Researcher: What surface of the target, a gene transfer agent family protein, does the binder cover?

Modeller: A mostly helical patch of hydrophobic side chains, bordered by acidic ones. All structures and binding effects here are model predictions, not experimental findings.

Researcher: The target is: MDFDDQLRRYFATDDLMSVTPDVLASGIEHMRVDFGLAQDGERRFALWAMLHMFGAAPDLDVAFDNEEDRNSARNLMELLERAAPE

The starting antibody Fv is: VH: QVQLEQSGAEVKKPGSSVKVSCKASGPPLIYYYISWVRQAPGQGLEWMGRINSTSGTANYAQKFQGRVTFTADKSTATSYMELRSLKSEDTAVYYCARSIVLSRSNAFKVWGLGTTVTVSS VL: DIVMTQSPLSLPVIPGEPASISCRSSQSLLDSNGYNYLDWYLQKPGQSPQLLIYLASNRASGVPDRFSGSGSGTDFTLTISRVEAEDVGVYYCLQNTQRLPFTFGGGTKLEIK

Predicted starting complex, target first:
Amino acid sequence: MDFDDQLRRYFATDDLMSVTPDVLASGIEHMRVDFGLAQDGERRFALWAMLHMFGAAPDLDVAFDNEEDRNSARNLMELLERAAPE
Amino acid sequence: QVQLEQSGAEVKKPGSSVKVSCKASGPPLIYYYISWVRQAPGQGLEWMGRINSTSGTANYAQKFQGRVTFTADKSTATSYMELRSLKSEDTAVYYCARSIVLSRSNAFKVWGLGTTVTVSS
Amino acid sequence: DIVMTQSPLSLPVIPGEPASISCRSSQSLLDSNGYNYLDWYLQKPGQSPQLLIYLASNRASGVPDRFSGSGSGTDFTLTISRVEAEDVGVYYCLQNTQRLPFTFGGGTKLEIK
């Protein structure tokens, strides 16, 4: 699931810039709890990506048990640092 | 509430350079683009390029390639646009605008108030 | 570069009546993900541009529902169902596909008759 859907779930808006600091901190903490409880791989990756956008994600070795998921996360990190998508 | 705070108006001579700043305040999102958009008096909007706020990697519209440099200082959440070899046709309001790297949309949801740059002899 | 053509250039309207603004692109703005990468912005006199519509048809937060966007591919329309005095300004479409550079339309000035 994509970033905009996660914003609406955790912050009740797709416009993060209108969110107060208290709501932001609460939403990030909610994401951390949900990440710790999530068992579905797609859900875990989506939550990790969200947390990473805020600098709040755990290290890849802690976050993922398998190399395929860790490589997917590395690919996302490289994408996030480009000025233009390919 | 996120705001993009831009530096003040500049009056410059032809051949000189100008550096405009754009400081983001608000939530600590670490992956976003800052685009620079200019508007000459009585004219439309013109996209100049964008910078990734974290990596400092930039893309420039071909028209400005070689004359403009974008930089970013992630520790202060401030982006900069430097336009060199100024000409009178560079007289414009320069806006910064923010979009989110991971978002489906490339929309500019937040805009600075603009910085007026006047180039006159 | 993708060329964006807006029409009309000037649009005088009577308050309470509908208005339509057209935007055409030289290449399709429809991405393989199924979205059209076309935004609409309003620049009120003396102000910065503000987002009205993104991805062709989605209203931005706080934008009144009298504004709607439609179209796909190369042909897009912004519709104001009942123009109000506060709607005056210049409307710009923007294509922001993954094919840089992003390009704006030339603008449509909406003014009260």

Numbering is sequential along each chain. Binder residues carry VH or VL, and unlabelled ones are the target's. Each step is compared with the template, the best design so far. What happens with VH tyrosine 31 to alanine and VH serine 105 to valine?

Modeller: The variant ranks lower. VH Tyr31, in CDR-H1, hydrogen-bonds to His52 and lies against Met53 and Leu80, which alanine is probably too small to cover. VH Ser105 only grazes Asp4. The variant cannot be placed reliably, so its contacts are unknown.

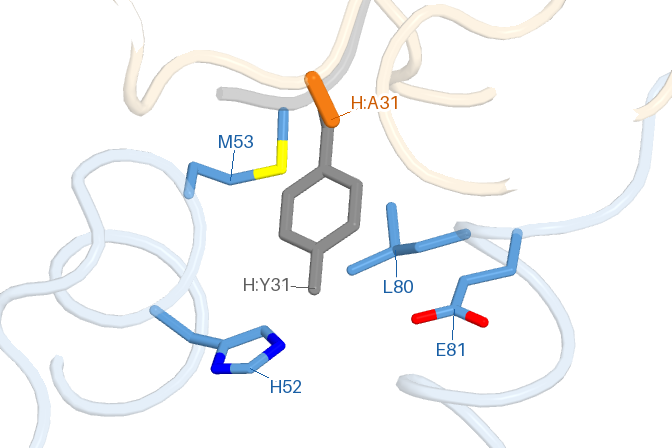
VH tyrosine 31 to alanine, overlaid on the template's pose, with the old side chain gray, the new orange, and target His52, Met53, Leu80 and Glu81 blue. Each close-up shows one of several predicted models, with close polar atoms joined by dashes; a bond that most other predictions lack is treated as absent in the text.

Researcher: And VH arginine 104 to glycine with VH lysine 109 to tyrosine?

Modeller: Predicted binding is reduced. In CDR-H3, VH Arg104 forms salt bridges with Asp2 and Asp5, and VH Lys109 hydrogen-bonds to the Asp14 backbone. The new pose is uncertain, but removing positive charges beside this acidic edge plausibly hurts.

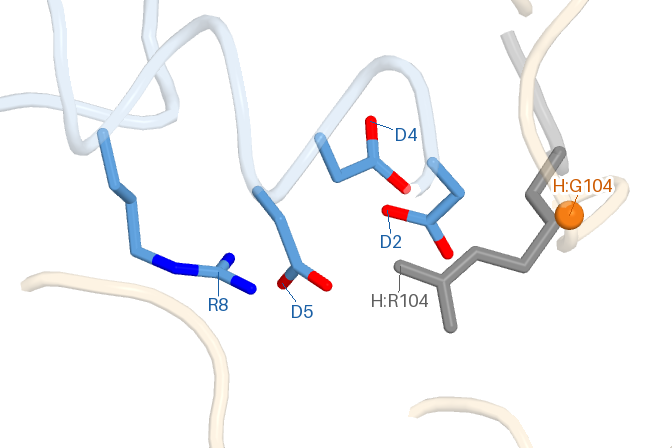
VH arginine 104 to glycine, with Asp2, Asp4, Asp5 and Arg8.

Researcher: What about VH serine 55 to arginine and VL leucine 100 to isoleucine?

Modeller: The pair underperforms in silico. VH Ser55, in CDR-H2, hydrogen-bonds to the Glu81 backbone, while VL Leu100 just brushes Ala84. Arginine may be too bulky for that close approach, though no dependable pose shows it.

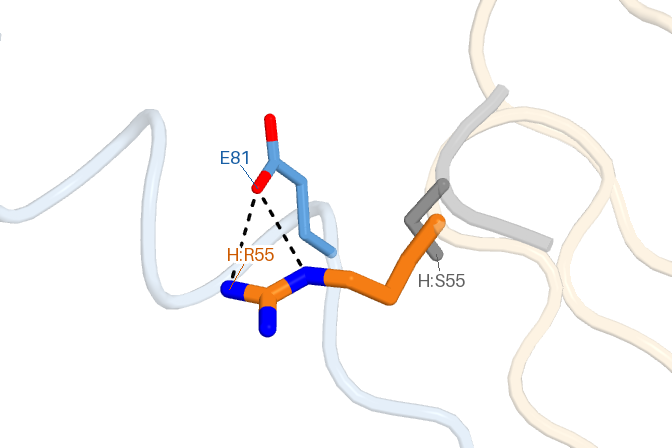
VH serine 55 to arginine, beside Glu81.

Researcher: VH tyrosine 31 to leucine, with VL leucine 100 to tryptophan?

Modeller: This is expected to be a weaker binder, and its placement is unresolved. Leucine is hydrophobic but cannot supply tyrosine's hydrogen bond to His52. Tryptophan might also crowd the region near Ala84.

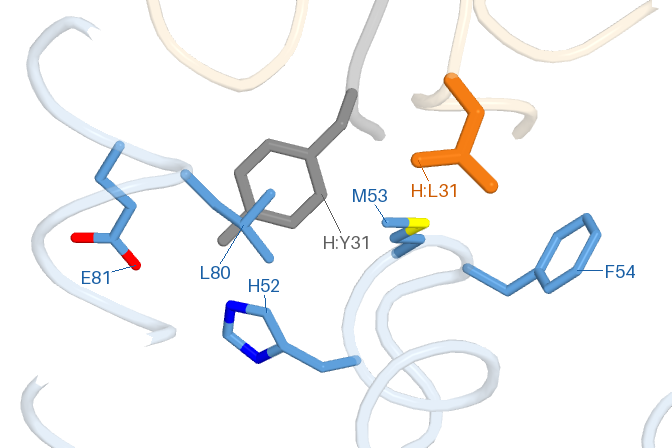
VH tyrosine 31 to leucine, with His52, Met53, Phe54, Leu80 and Glu81.

Researcher: How about VH leucine 29 to valine and VL alanine 60 to isoleucine?

Modeller: The variant ranks far higher and becomes the template. VH Leu29 touches Leu16, Met53 and Phe54; valine keeps only Phe54. In CDR-L2, VL Ile60 reaches Asp15, where alanine has no lasting contact.

CDR-H3 also adjusts: VH Leu102 gains Ala49, and VH Ser103 gains Phe3. VH Arg104 moves its backbone hydrogen bond from Asp4 to Asp2, gives up the Asp5 salt bridge and escapes the like-charged Arg8. The binder may sit more comfortably, but neither edit alone can take credit.

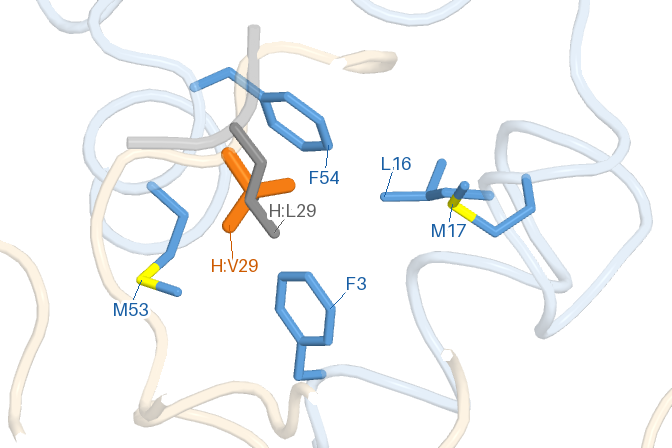
VH leucine 29 to valine, with Phe3, Leu16, Met17, Met53 and Phe54.

Researcher: Then VH isoleucine 30 to lysine and VL asparagine 58 to threonine?

Modeller: Predicted binding is improved, so both join the template. VH Lys30 keeps the backbone-to-backbone hydrogen bond with Met53 and adds contact with Met53 and Gly55, perhaps thanks to its longer reach. VH Tyr31 gains Glu81, although VH Pro28 loses its packing against Leu24. Neither side chain at VL 58 steadily meets the target.

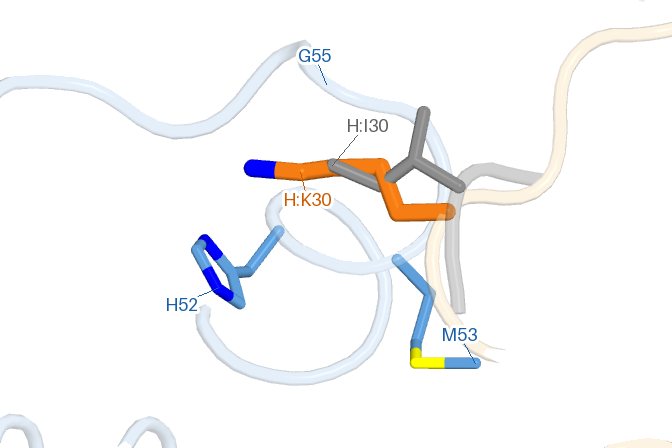
VH isoleucine 30 to lysine, with His52, Met53 and Gly55.

Researcher: What of VH valine 29 to tryptophan and VH serine 103 to methionine?

Modeller: The predicted effect is strongly negative. Tryptophan spreads over Leu16, Met50, Met53 and Phe54, and methionine reaches Leu7. Yet the serine's hydrogen bond to Asp4 disappears, and VH Ile100 and VH Leu102 lose Phe3. The added bulk seems to displace better contacts.

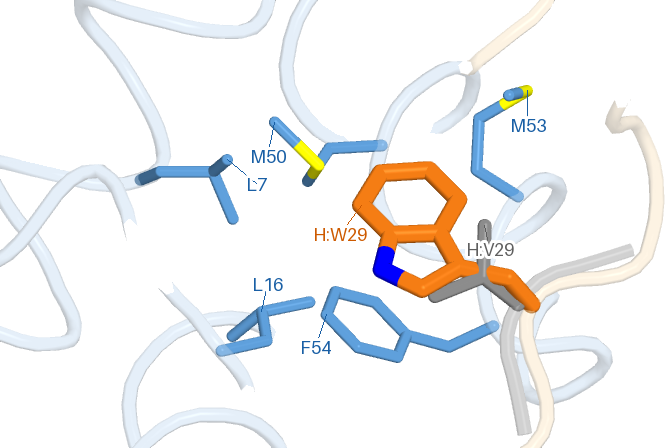
VH valine 29 to tryptophan, with Leu7, Leu16, Met50, Met53 and Phe54.

Researcher: VH proline 28 to leucine, together with VL tyrosine 54 to leucine?

Modeller: That ranks much lower, with no trustworthy pose. VH Pro28 only skims the target but may shape CDR-H1. VL Tyr54, a framework residue, hydrogen-bonds to Arg8 and Asp14, which a leucine side chain cannot do.

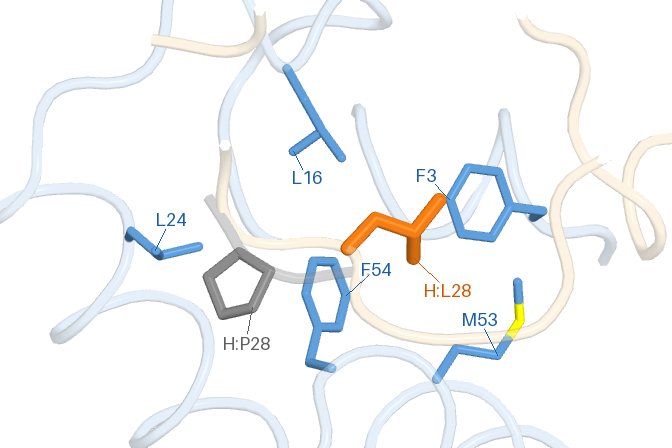
VH proline 28 to leucine, with Phe3, Leu16, Leu24, Met53 and Phe54.

Researcher: And VH tyrosine 31 to arginine with VH leucine 102 to isoleucine?

Modeller: A much weaker binder is expected. Both original residues rest against Met53 and Leu80, and VH Leu102 also meets Phe3. A charge and an altered branch point may suit this hydrophobic patch poorly, but the pose is too uncertain to tell.

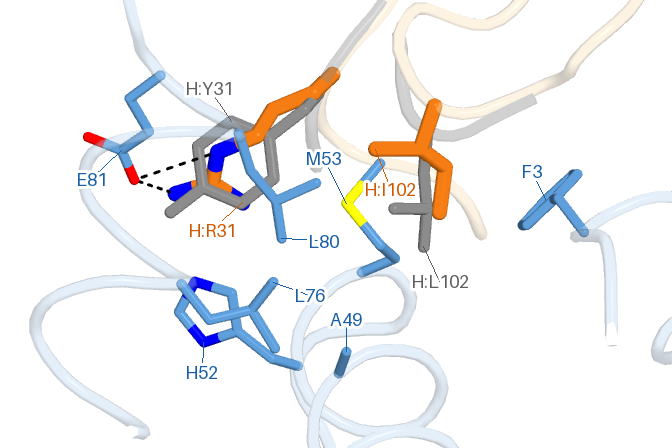
VH tyrosine 31 to arginine and VH leucine 102 to isoleucine, with Phe3, Ala49, His52, Met53, Leu76, Leu80 and Glu81.

Researcher: What about VH lysine 30 to arginine and VH serine 105 to threonine?

Modeller: Predicted binding is essentially unchanged, and the template stays. Arginine retains lysine's contacts and adds hydrogen bonds to His52, while threonine, like serine, hardly reaches Asp4. VH Arg104 loses its backbone bond to Asp2, so gains and losses may cancel.

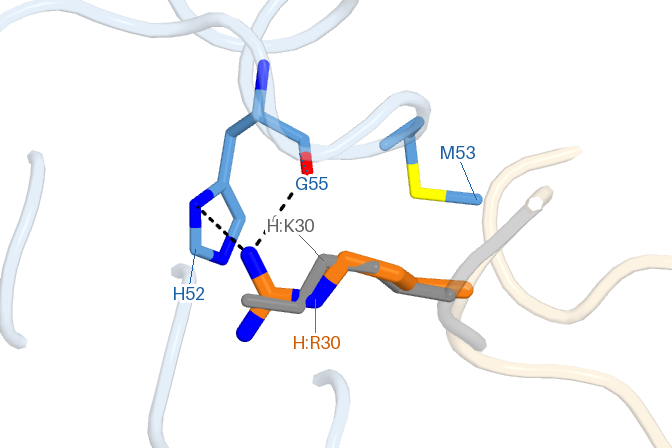
VH lysine 30 to arginine, with His52, Met53 and Gly55.

Researcher: VH serine 103 to glycine and VH arginine 104 to leucine?

Modeller: They underperform badly in silico. Glycine loses the hydrogen bond to Asp4 and most of the contact with Phe3. Leucine still touches Asp2, but without the backbone bond or a complementary charge. VH Leu102 loses Phe3 too, suggesting a loosened CDR-H3.

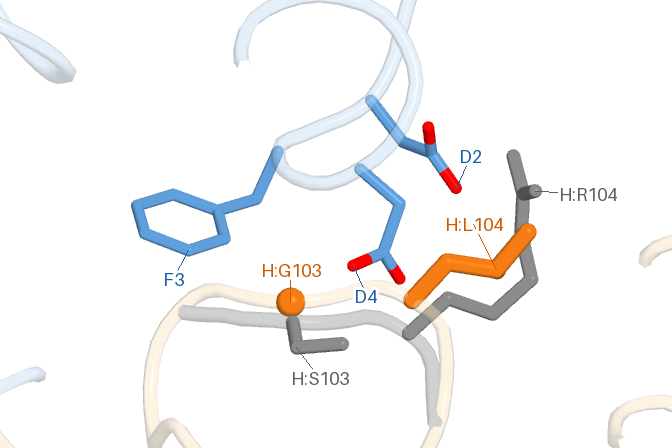
VH serine 103 to glycine and VH arginine 104 to leucine, with Asp2, Phe3 and Asp4.

Researcher: How do VH asparagine 52 to leucine and VL isoleucine 60 to alanine fare?

Modeller: Predicted binding is sharply reduced. VH Asn52 hydrogen-bonds to the Ala83 backbone in this template; leucine merely leans on Arg82 and Ala83. Restoring VL Ala60 forfeits the Asp15 contact and leaves a faint touch on Asp14. Either loss could matter.

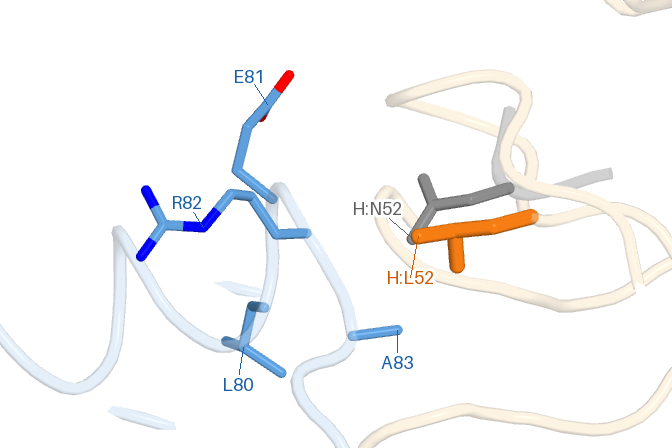
VH asparagine 52 to leucine, with Leu80, Glu81, Arg82 and Ala83.

Researcher: And VH proline 27 to alanine with VL tyrosine 54 to lysine?

Modeller: The predicted effect is negative. Alanine gives up proline's contact with Leu24, though VH Pro28 picks it up. Lysine forms a salt bridge with Asp4 but drops tyrosine's bonds to Arg8 and Asp14. Nearby, VL Ile60 loses Asp15 and VL Ser61 loses its bond to Thr13. The salt bridge apparently cannot replace that network.

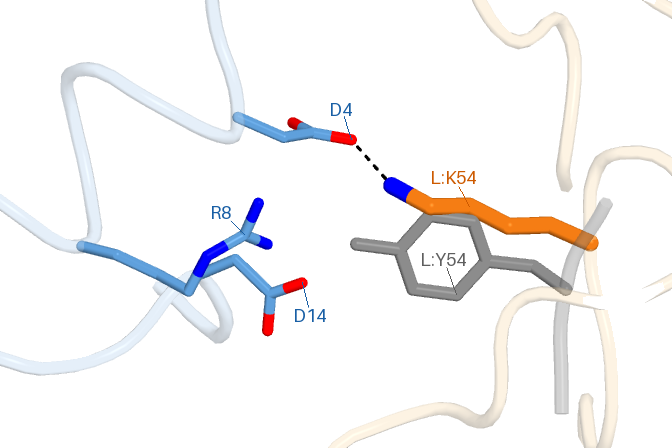
VL tyrosine 54 to lysine, with Asp4, Arg8 and Asp14.

Researcher: What of VH tyrosine 31 to leucine, now with VH serine 105 to arginine?

Modeller: It ranks far lower, and the model cannot settle on a pose. VH Ser105 is marginal to the interface, while VH Tyr31 spans His52, Met53, Leu80 and Glu81. Every variant lacking this tyrosine falls behind, which suggests it matters, though it is never edited alone.

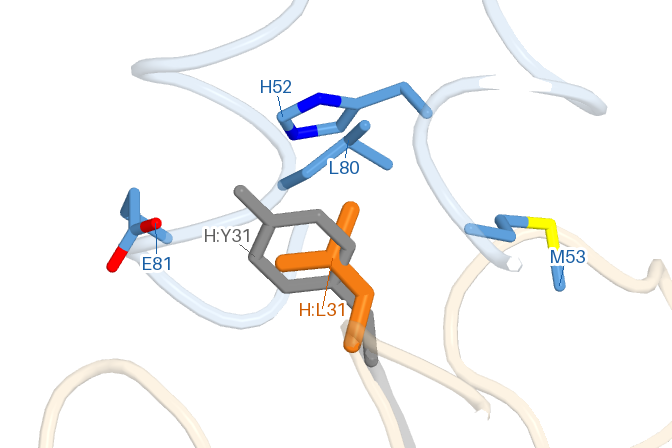
VH tyrosine 31 to leucine, with His52, Met53, Leu80 and Glu81.

Researcher: VH arginine 50 to glycine and VH arginine 104 to methionine?

Modeller: Expect a much weaker binder. Glycine loses arginine's light touch on Ala84 and Pro85, which VH Tyr33 now contacts. Methionine stays against Asp2 without the backbone bond, and VH Ser103 loses Phe3. Shedding positive charge against an acidic target may again contribute.

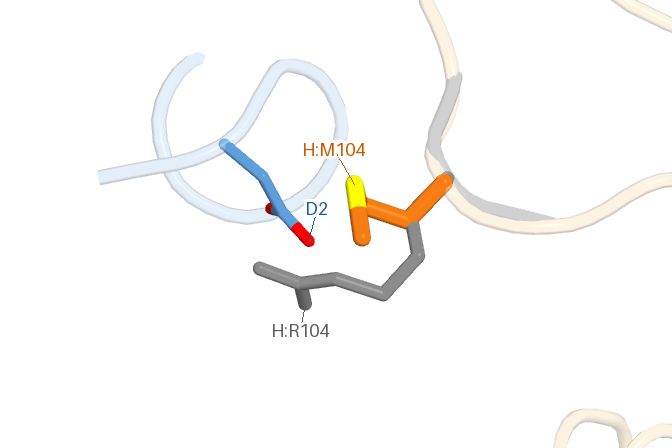
VH arginine 104 to methionine, beside Asp2.

Researcher: And VH threonine 57 to histidine with VL asparagine 33 to aspartate?

Modeller: The pair outperforms the template in silico and is carried forward. In CDR-H2, threonine grazes Ala84, and histidine brushes Arg82 and Ala83 as well. VL 33, in CDR-L1, has no stable target contact either way. Such faint contacts do not explain the gain.

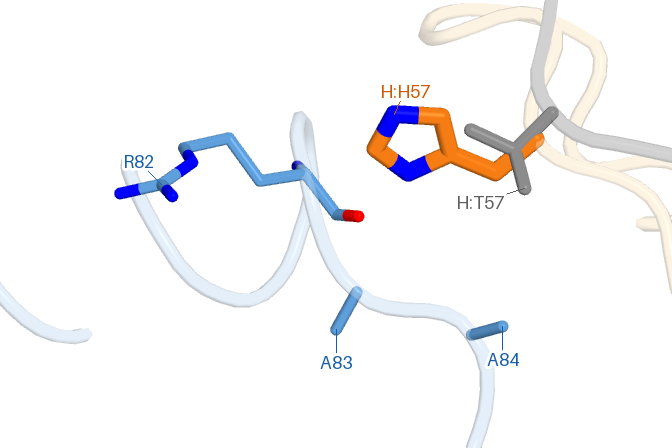
VH threonine 57 to histidine, with Arg82, Ala83 and Ala84.

Researcher: Which design is best overall?

Modeller: This latest one, which ranks far higher than the start and has a confidently predicted interface. It carries VH Val29, VH Lys30, VH His57, VL Asp33, VL Thr58 and VL Ile60: VH: QVQLEQSGAEVKKPGSSVKVSCKASGPPVKYYYISWVRQAPGQGLEWMGRINSTSGHANYAQKFQGRVTFTADKSTATSYMELRSLKSEDTAVYYCARSIVLSRSNAFKVWGLGTTVTVSS VL: DIVMTQSPLSLPVIPGEPASISCRSSQSLLDSDGYNYLDWYLQKPGQSPQLLIYLASTRISGVPDRFSGSGSGTDFTLTISRVEAEDVGVYYCLQNTQRLPFTFGGGTKLEIK

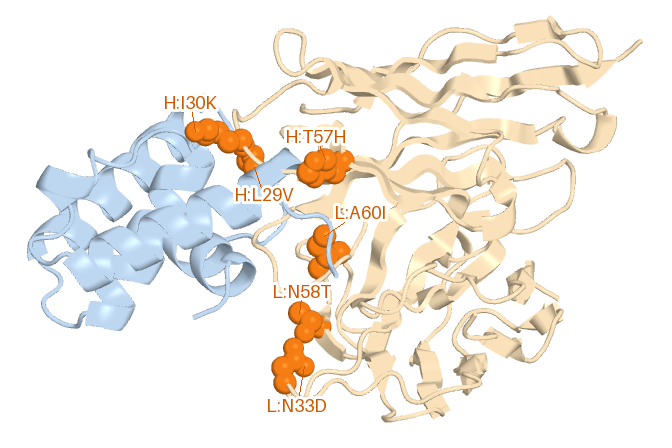
The final complex, with the target pale blue, the binder pale orange and side chains that differ from the start as orange spheres.

Researcher: So what does this target want from a binder?

Modeller: With the caution that every edit comes paired, the predictions favor aromatic and aliphatic cover for the hydrophobic centre. VH Tyr31 lies over Met53 and Leu80 while bonding to His52 and Glu81, and VH Ile100, VH Val101 and VH Leu102 together cover Phe3, Ala49, Met53 and Leu80. Beside them, compact VH Val29 meets Phe54, and a long basic side chain suits VH 30.

Around the edge, they favor hydrogen bonds and positive charge: VH Ser103, VH Arg104 and VH Lys109 by Asp2 and Asp4, VL Tyr54 and VL Ser61 around Asp14, and small polar VH Asn52 and VH Ser55 against the backbone of Leu80 and Glu81. VL Ile60 adds nonpolar reach to Asp15.

They argue against replacing either key tyrosine, stripping CDR-H3 of positive charge, or trading polar anchors for hydrophobic bulk, especially where that disturbs the packing around Phe3.